User: The target is a TnsD C-terminal domain-containing protein from Gammaproteobacteria, related to transposon Tn7, possibly just one domain of it.

Target sequence: MHGIKLNLKPKQLNENLKQRIIRLARLGVHRLRISQVCRIGIGSIEQVIASVSGLVEWRKQCHWESKRRCYRVQVQRYRQRCPDALRRDIKADCNAAFFWLYMNDSDWLELALPPPTAARVRR

Starting 68-residue minibinder: QLSDEEIQEGLEELFLEYRDPDLSSKENAERAVAIFLERYGAASPRAQKVIRDFVNMMAALDDEDEDD

Predicted structure:
Amino acid sequence: MHGIKLNLKPKQLNENLKQRIIRLARLGVHRLRISQVCRIGIGSIEQVIASVSGLVEWRKQCHWESKRRCYRVQVQRYRQRCPDALRRDIKADCNAAFFWLYMNDSDWLELALPPPTAARVRR
Amino acid sequence: QLSDEEIQEGLEELFLEYRDPDLSSKENAERAVAIFLERYGAASPRAQKVIRDFVNMMAALDDEDEDD
């Protein structure tokens, strides 16, 4: 005891800590926050994340979904504040959100924007 | 009686199990909290803090400034 404890804690503790890192990572929690919570260096957090099949891609998807929701809210709030805004006003005043949604979530963006200004019809 | 860690781990498991990709991280966390409270009843003030901290942690992922 002193050693001893005994009890099989060294292996369970290591596996328990690794699983805690993996759980937080699967939630999408930023690496710096995982490092702070678990008191483990960011390099080790990255190694654990990389060791789990599909987790890097899963985290990218989680962060993508968070960004999608964040940008959708920016456009929605702008339209609530400025109900007479045209598409060009939204494009100018919510520029990053507009272009990201145009590239990544265009079906939603089309429904969320006011109708386009009438274009001249060519004959 | 659940410890703070047990509450947090339960919320994390429910978040992953019931996650909807069309909802924000905050909305998914609130769903996990609703399921948790339905199963375990009213939360003490200490448990309410753990729950609030969980929701705030997940809501931060919806902010564009906190990219990895």

How does the binder sit?

Reply: Every structure and outcome here is a model's prediction, with nothing measured. The binder's first helix lies along target R23, R26 and L27, with binder E9 and E12 forming salt bridges to R23. In the following loop, binder R19 pairs with target E65 and binder D22 with target R68. The third helix covers target L27, G28 and V29, and the acidic tail reaches target H30.

User: Binder E27, in the second helix, has no lasting contact with the target. Would E27Q hurt binding?

Reply: No, likely no real effect. Q27 makes no lasting contact either, so this charge seems dispensable. The starting design stays.

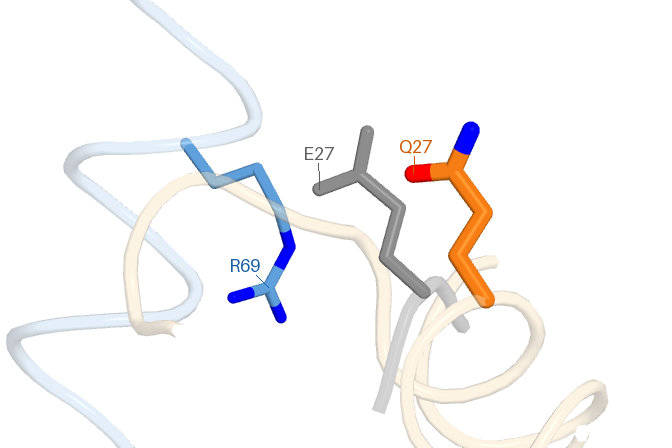
E27Q near target R69, with the old side chain gray, the new one orange and target residues blue. Dashes in these pictures mark polar contacts in a single prediction; some don't hold up in repeat predictions, and the text doesn't count them.

User: Any benefit from L61D with D67H? Binder L61, in the third helix, rests on target G28 and V29, while D67 in the tail has no stable partner.

Reply: Yes, a large predicted benefit, making this the best design so far. D61 lies against target V29 and H30 and hydrogen-bonds to H30, including its backbone. H67 only grazes H30. Binder M57 gains contact with target R33 and V37, and M58 with V29. A short carboxylate plausibly suits the exposed backbone of this target loop, though the two changes share the credit.

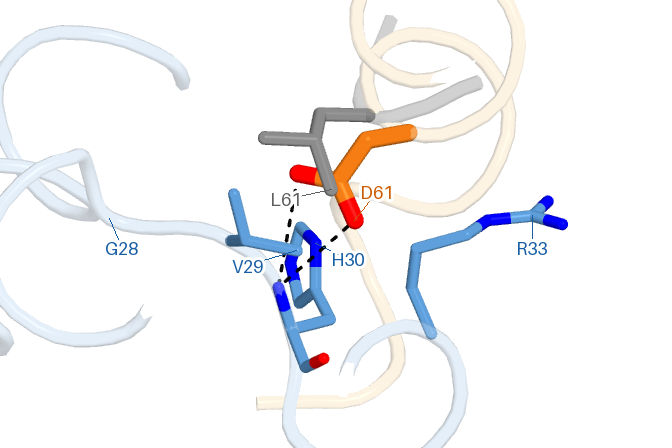
L61D with target G28, V29, H30 and R33, the old binder laid onto the new pose.

User: Does R19F with E64Q bind more tightly or more loosely? Binder R19 pairs with target E65, and E64 in the tail has no consistent contact.

Reply: Far more loosely, by prediction, and the model cannot place the binder reliably. Phenylalanine cannot replace the salt bridge, a likely cost, but E64Q may contribute too.

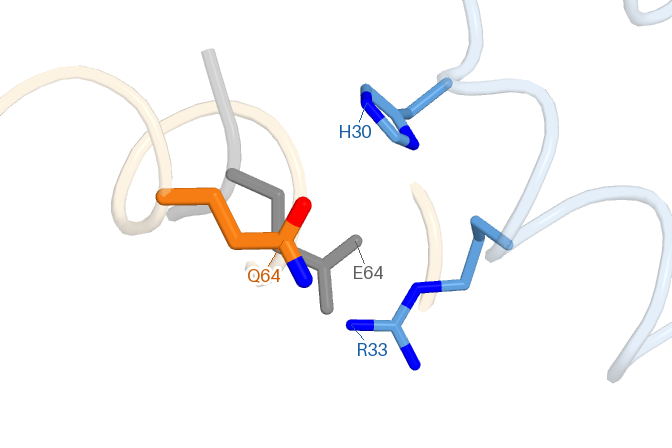
E64Q with target H30 and R33.

User: Binder M58 rests on target L27 and V29, and D61 hydrogen-bonds to target H30. Would M58A with D61E hurt?

Reply: Yes, it is predicted to hurt badly, and the binder sits differently. A58 only brushes target R33. E61 contacts target H30 and L32 and pairs with R33, but the hydrogen bonds to H30 are gone. Removing methionine's hydrophobic bulk may help explain the shift.

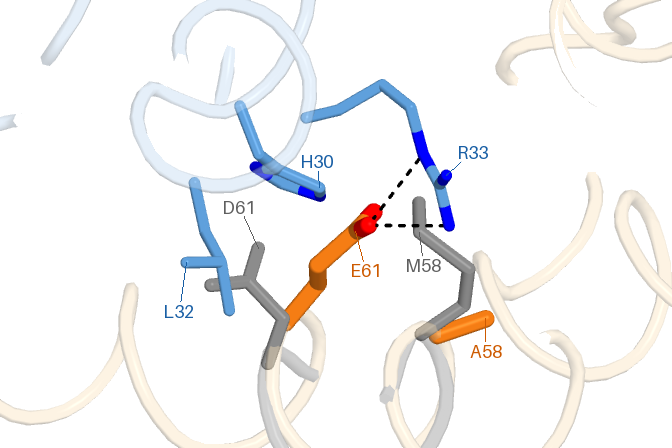
M58A and D61E with target H30, L32 and R33, the old binder laid onto the new pose.

User: Any benefit from E12N? Binder E12 forms salt bridges with target R20 and R23 and leans on L27.

Reply: None. It is a large predicted liability, leaving no dependable placement. Asparagine is shorter and neutral, so it presumably cannot hold those arginines as glutamate does.

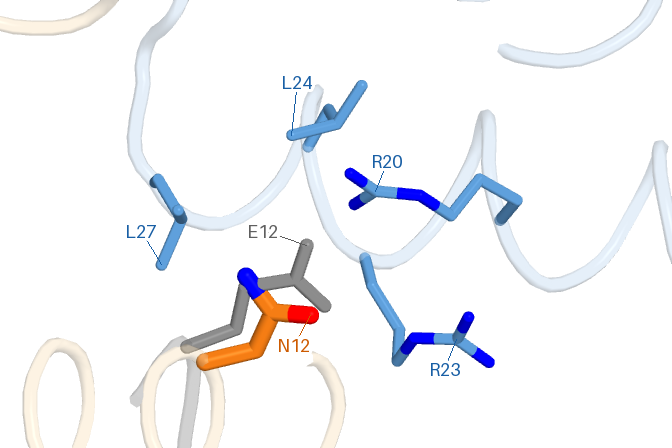
E12N with target R20, R23, L24 and L27, the variant laid onto the earlier pose.

User: Binder M57, in the third helix, touches target L24, R33 and V37. Is M57L tighter or looser than the best design so far?

Reply: Tighter, the model predicts, so M57L is carried forward. L57 keeps only the contact with target R33, so the contacts do not explain the gain. Leucine favors helices and is less flexible than methionine, which might help.

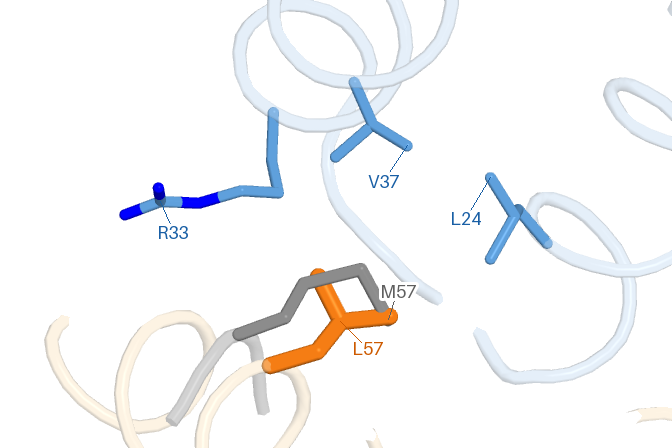
M57L with target L24, R33 and V37.

User: Would F15A with L23E hurt? Binder F15, in the first helix, lies against target L27, and binder L23, in the loop, skims target R69.

Reply: Yes, severely, according to the prediction, which settles on no clear binding position. Losing the ring probably uncovers target L27, although the effect of L23E cannot be separated out.

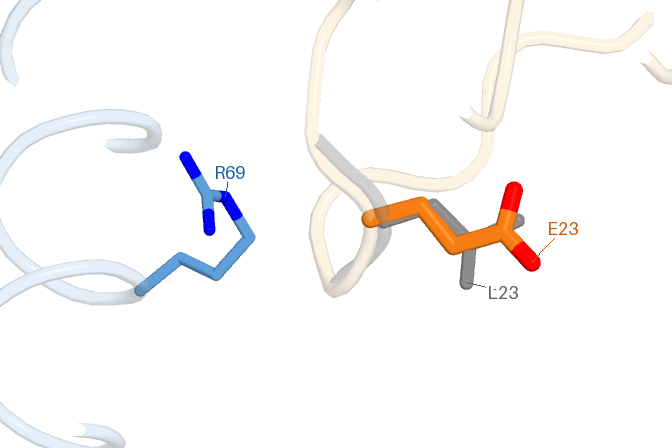
L23E with target R69, the variant laid onto the earlier pose.

User: Any benefit from F15G with Y40T? Binder F15 covers target L27, while Y40, in the second helix, stays clear of lasting contact.

Reply: None, and the predicted loss is large. The binder takes another position, where G15 has no lasting contact and T40 just grazes target L27. Glycine offers no side chain and tends to weaken helices, and removing two aromatic rings may also disturb the fold.

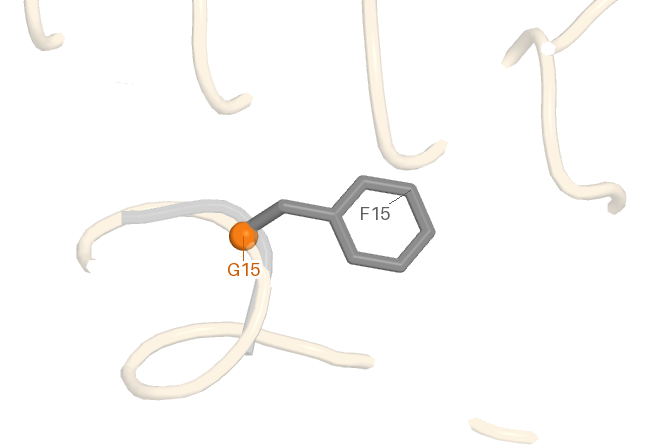
F15G, with the old binder laid onto the new pose and no target residue close enough to draw.

User: Binder L16 sits beside F15, touching target R26 as well as the L27 they share. Does F15E with L16E tighten or loosen binding?

Reply: It is expected to loosen it greatly, with no trustworthy arrangement of the complex. Arginines are nearby, but two carboxylates likely make poor cover for a leucine. All three designs replacing F15 point to a need for hydrophobic bulk, though each includes a second change.

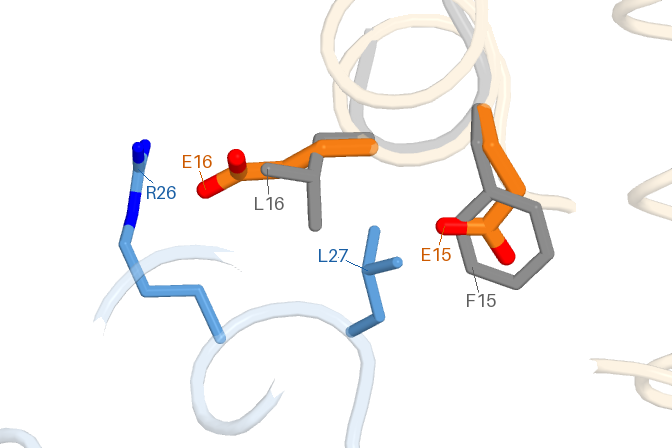
F15E and L16E with target R26 and L27, the variant laid onto the earlier pose.

User: Binder P21, in the loop after the first helix, rests against target E65. Would P21I hurt?

Reply: Yes, it is predicted to hurt a great deal, and the binder's position becomes uncertain. Proline restricts the backbone, so it may shape the loop that presents binder R19 and D22 to their partners.

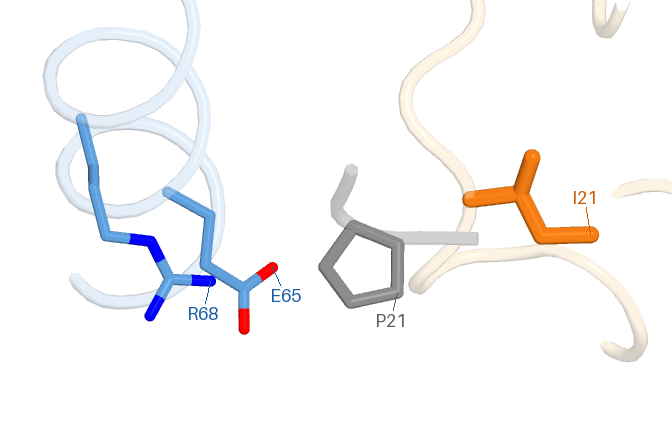
P21I with target E65 and R68, the variant laid onto the earlier pose.

User: Any benefit from R19E with L57V? In the best design so far, binder R19 touches target W58 and pairs with E65, and binder L57 touches target R33.

Reply: None. The computed loss is large, with no reliable docking. E19 would face the like charge of target E65, and valine is shorter than leucine and less suited to a helix. Either could be responsible.

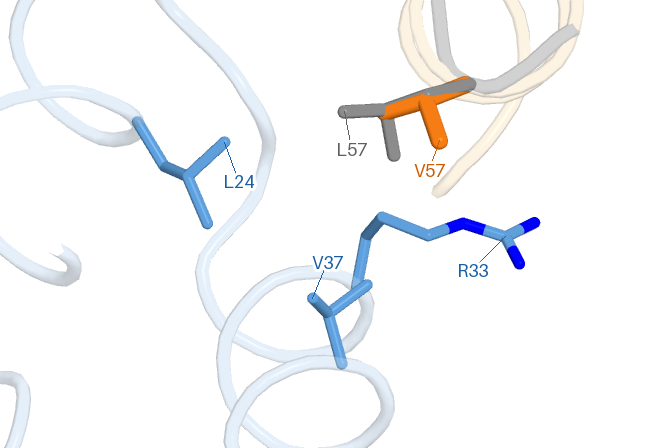
L57V with target L24, R33 and V37, the variant laid onto the earlier pose.

User: Binder F54, in the third helix, makes only glancing contact with target L27. Is F54Y tighter or looser?

Reply: Much looser, by prediction. Y54 still just grazes L27, while a salt bridge between binder E5 and target R23 disappears. The local contacts explain little, but the added hydroxyl may fit poorly between the binder's helices.

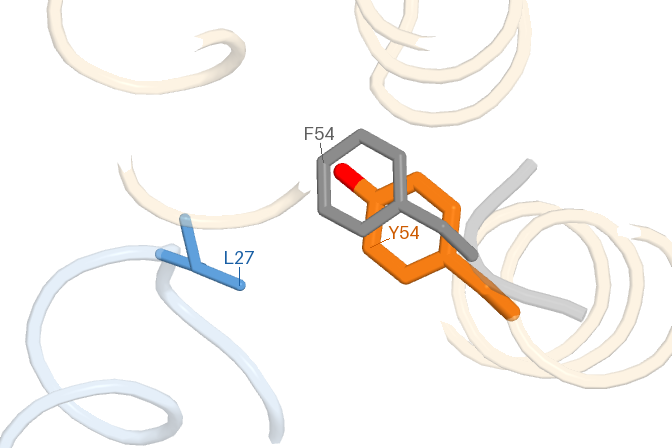
F54Y with target L27.

User: Would E9K with L23I hurt? Binder E9 touches and pairs with target R23, and binder L23 brushes target R69.

Reply: No, it should actually help, and this becomes the best design so far. K9 still lies against target R23, now with like charges close together, and I23 still only brushes R69. The contacts do not account for the predicted gain, and neither change is tested alone. The salt bridge from position 9 does appear expendable.

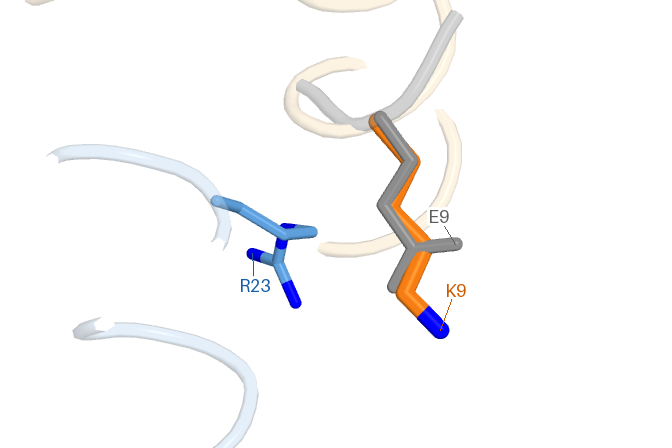
E9K with target R23.

User: Any benefit from E12I with D61E? Binder E12 touches target L27 and pairs with R23, while D61 touches target V29 and hydrogen-bonds to the H30 backbone.

Reply: None, it is a predicted liability. I12 keeps both contacts but not the salt bridge. E61 retains the backbone bond, adds another hydrogen bond to H30 and pairs with target R33. Binder D62 gains a salt bridge to target R69, and D68 loses one to target R31. Losing the charge at 12 may outweigh the additions, which would fit the E12N result.

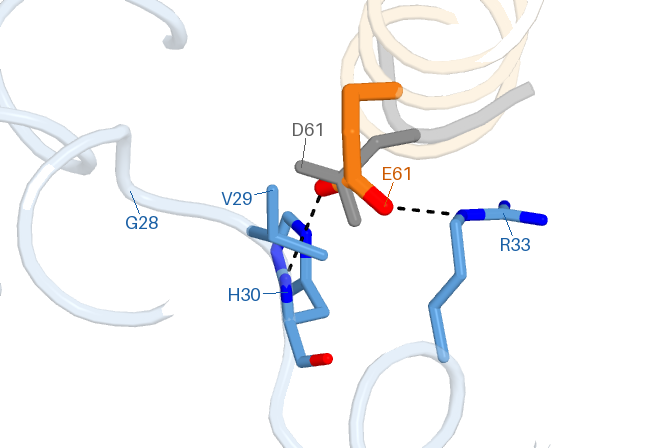
D61E with target G28, V29, H30 and R33.

User: What about E12I with E64N, tighter or looser? Besides the link from E12 to target R23, binder E64 now has a backbone hydrogen bond with target H30 and a salt bridge with R33.

Reply: Far looser, the model predicts. I12 again touches target R23 and L27 without a salt bridge. N64 hydrogen-bonds to H30 but no longer pairs with R33. Binder D62 again gains target R69, and D68 loses its bridge to R31. Both designs carry E12I and this one fares worse, hinting that an acid near R33 is valuable.

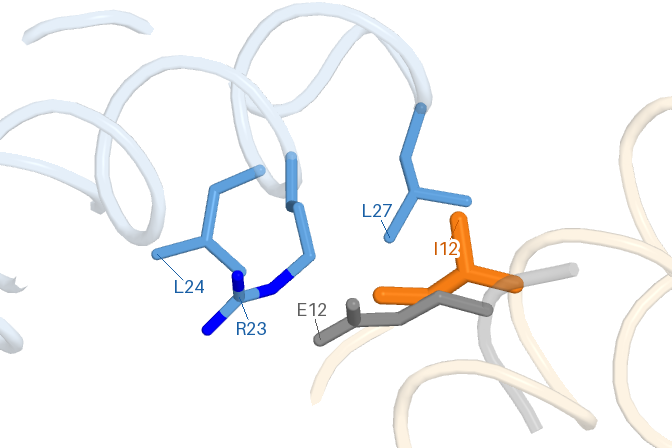
E12I with target R23, L24 and L27.

User: Binder P21 still rests on target E65. Would P21Y hurt?

Reply: Yes, the predicted damage is large, and no convincing placement emerges. Both a branched and an aromatic replacement fare badly, suggesting that proline's compact, rigid ring matters more than extra surface.

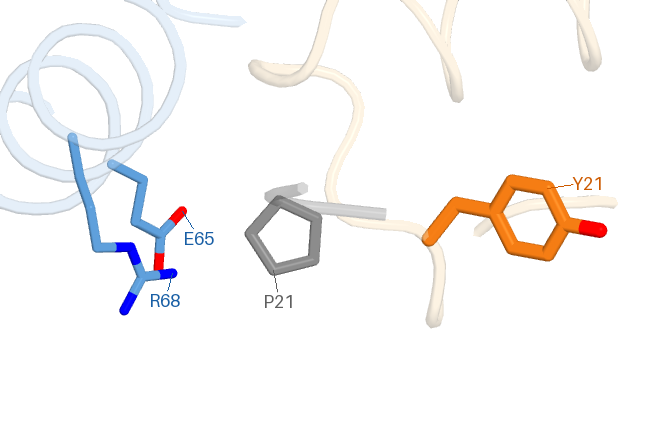
P21Y with target E65 and R68, the variant laid onto the earlier pose.

User: Any benefit from E66Q with D68E? Binder E66 has no regular partner, while the terminal D68 touches target H63 and forms salt bridges with R31 and R59.

Reply: No benefit and no harm are predicted, so the best design so far stands. Q66 stays free, and E68 only skims target H30 and K67. Losing both salt bridges at no clear cost suggests a mobile tail end.

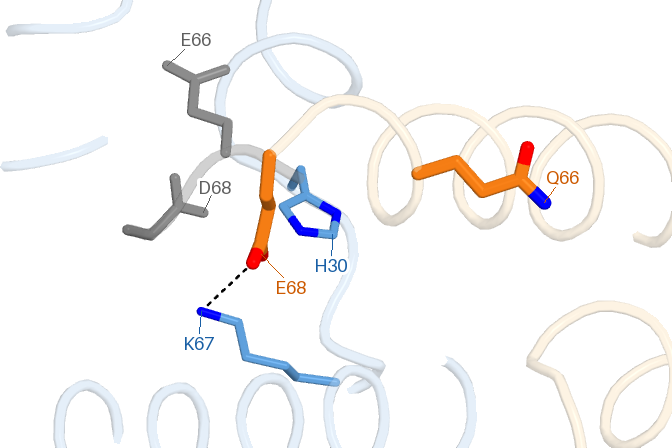
E66Q and D68E with target H30 and K67, the old binder laid onto the new pose.

User: Binder S24, in the loop, touches target R69, and D68 pairs with target R31 and R59. Is S24L with D68N tighter or looser?

Reply: Looser, by prediction. L24 of the binder only grazes target R69, and N68 only grazes H30. Binder P21 gains a backbone hydrogen bond to R69, but binder R19 comes close to that same positive charge. Since the previous design tolerates losing the tail's salt bridges, the cost may lie in the altered loop or the missing negative charge.

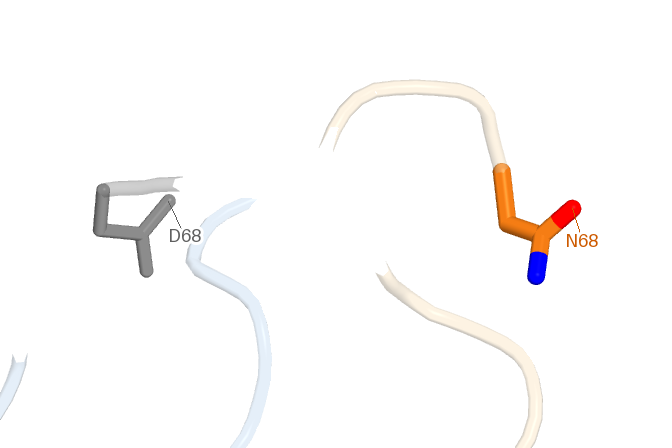
D68N, with the old binder laid onto the new pose and no target residue close enough to draw.

User: Which design is best overall, and what does this target want?

Reply: The best combines E9K, L23I, M57L, L61D and D67H. It is predicted to bind far better than the start, with a confidently modelled interface.

Final sequence: QLSDEEIQKGLEELFLEYRDPDISSKENAERAVAIFLERYGAASPRAQKVIRDFVNLMAADDDEDEHD

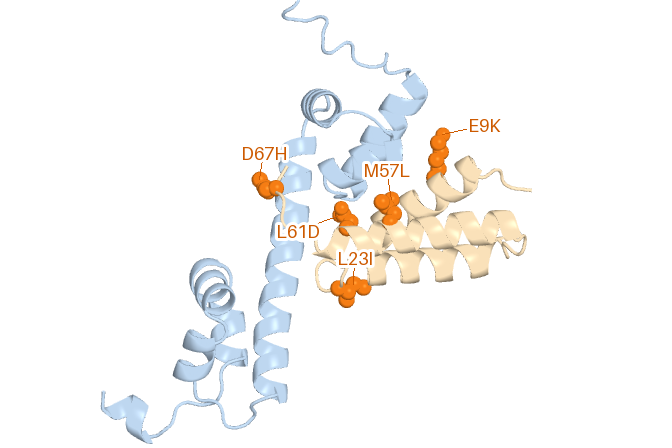
The final complex, with the target pale blue, the binder pale orange and side chains that differ from the start as orange spheres.

The predictions favor a hydrophobic center, with binder F15, L16 and M58 covering target L27 and M58 also reaching V29. Beside it, they favor phenylalanine over tyrosine at binder 54 and leucine over methionine at 57.

Around that center, they favor well-placed polar partners: binder E12 for target R23, D61 for the backbone of target H30, and an acid such as E64 near target R33. In the binder's loop, they favor keeping P21, with R19 facing target E65. Binder D22 also pairs with target R68, though it is never varied. Binder positions 9, 27 and 66 appear tolerant, as does swapping acids at 68.

The predictions argue against shrinking or charging the hydrophobic center, neutralizing E12, or replacing P21 or R19, though much of that evidence comes from paired changes. Even on this arginine-rich surface, an extra acid or salt bridge does not by itself predict tighter binding.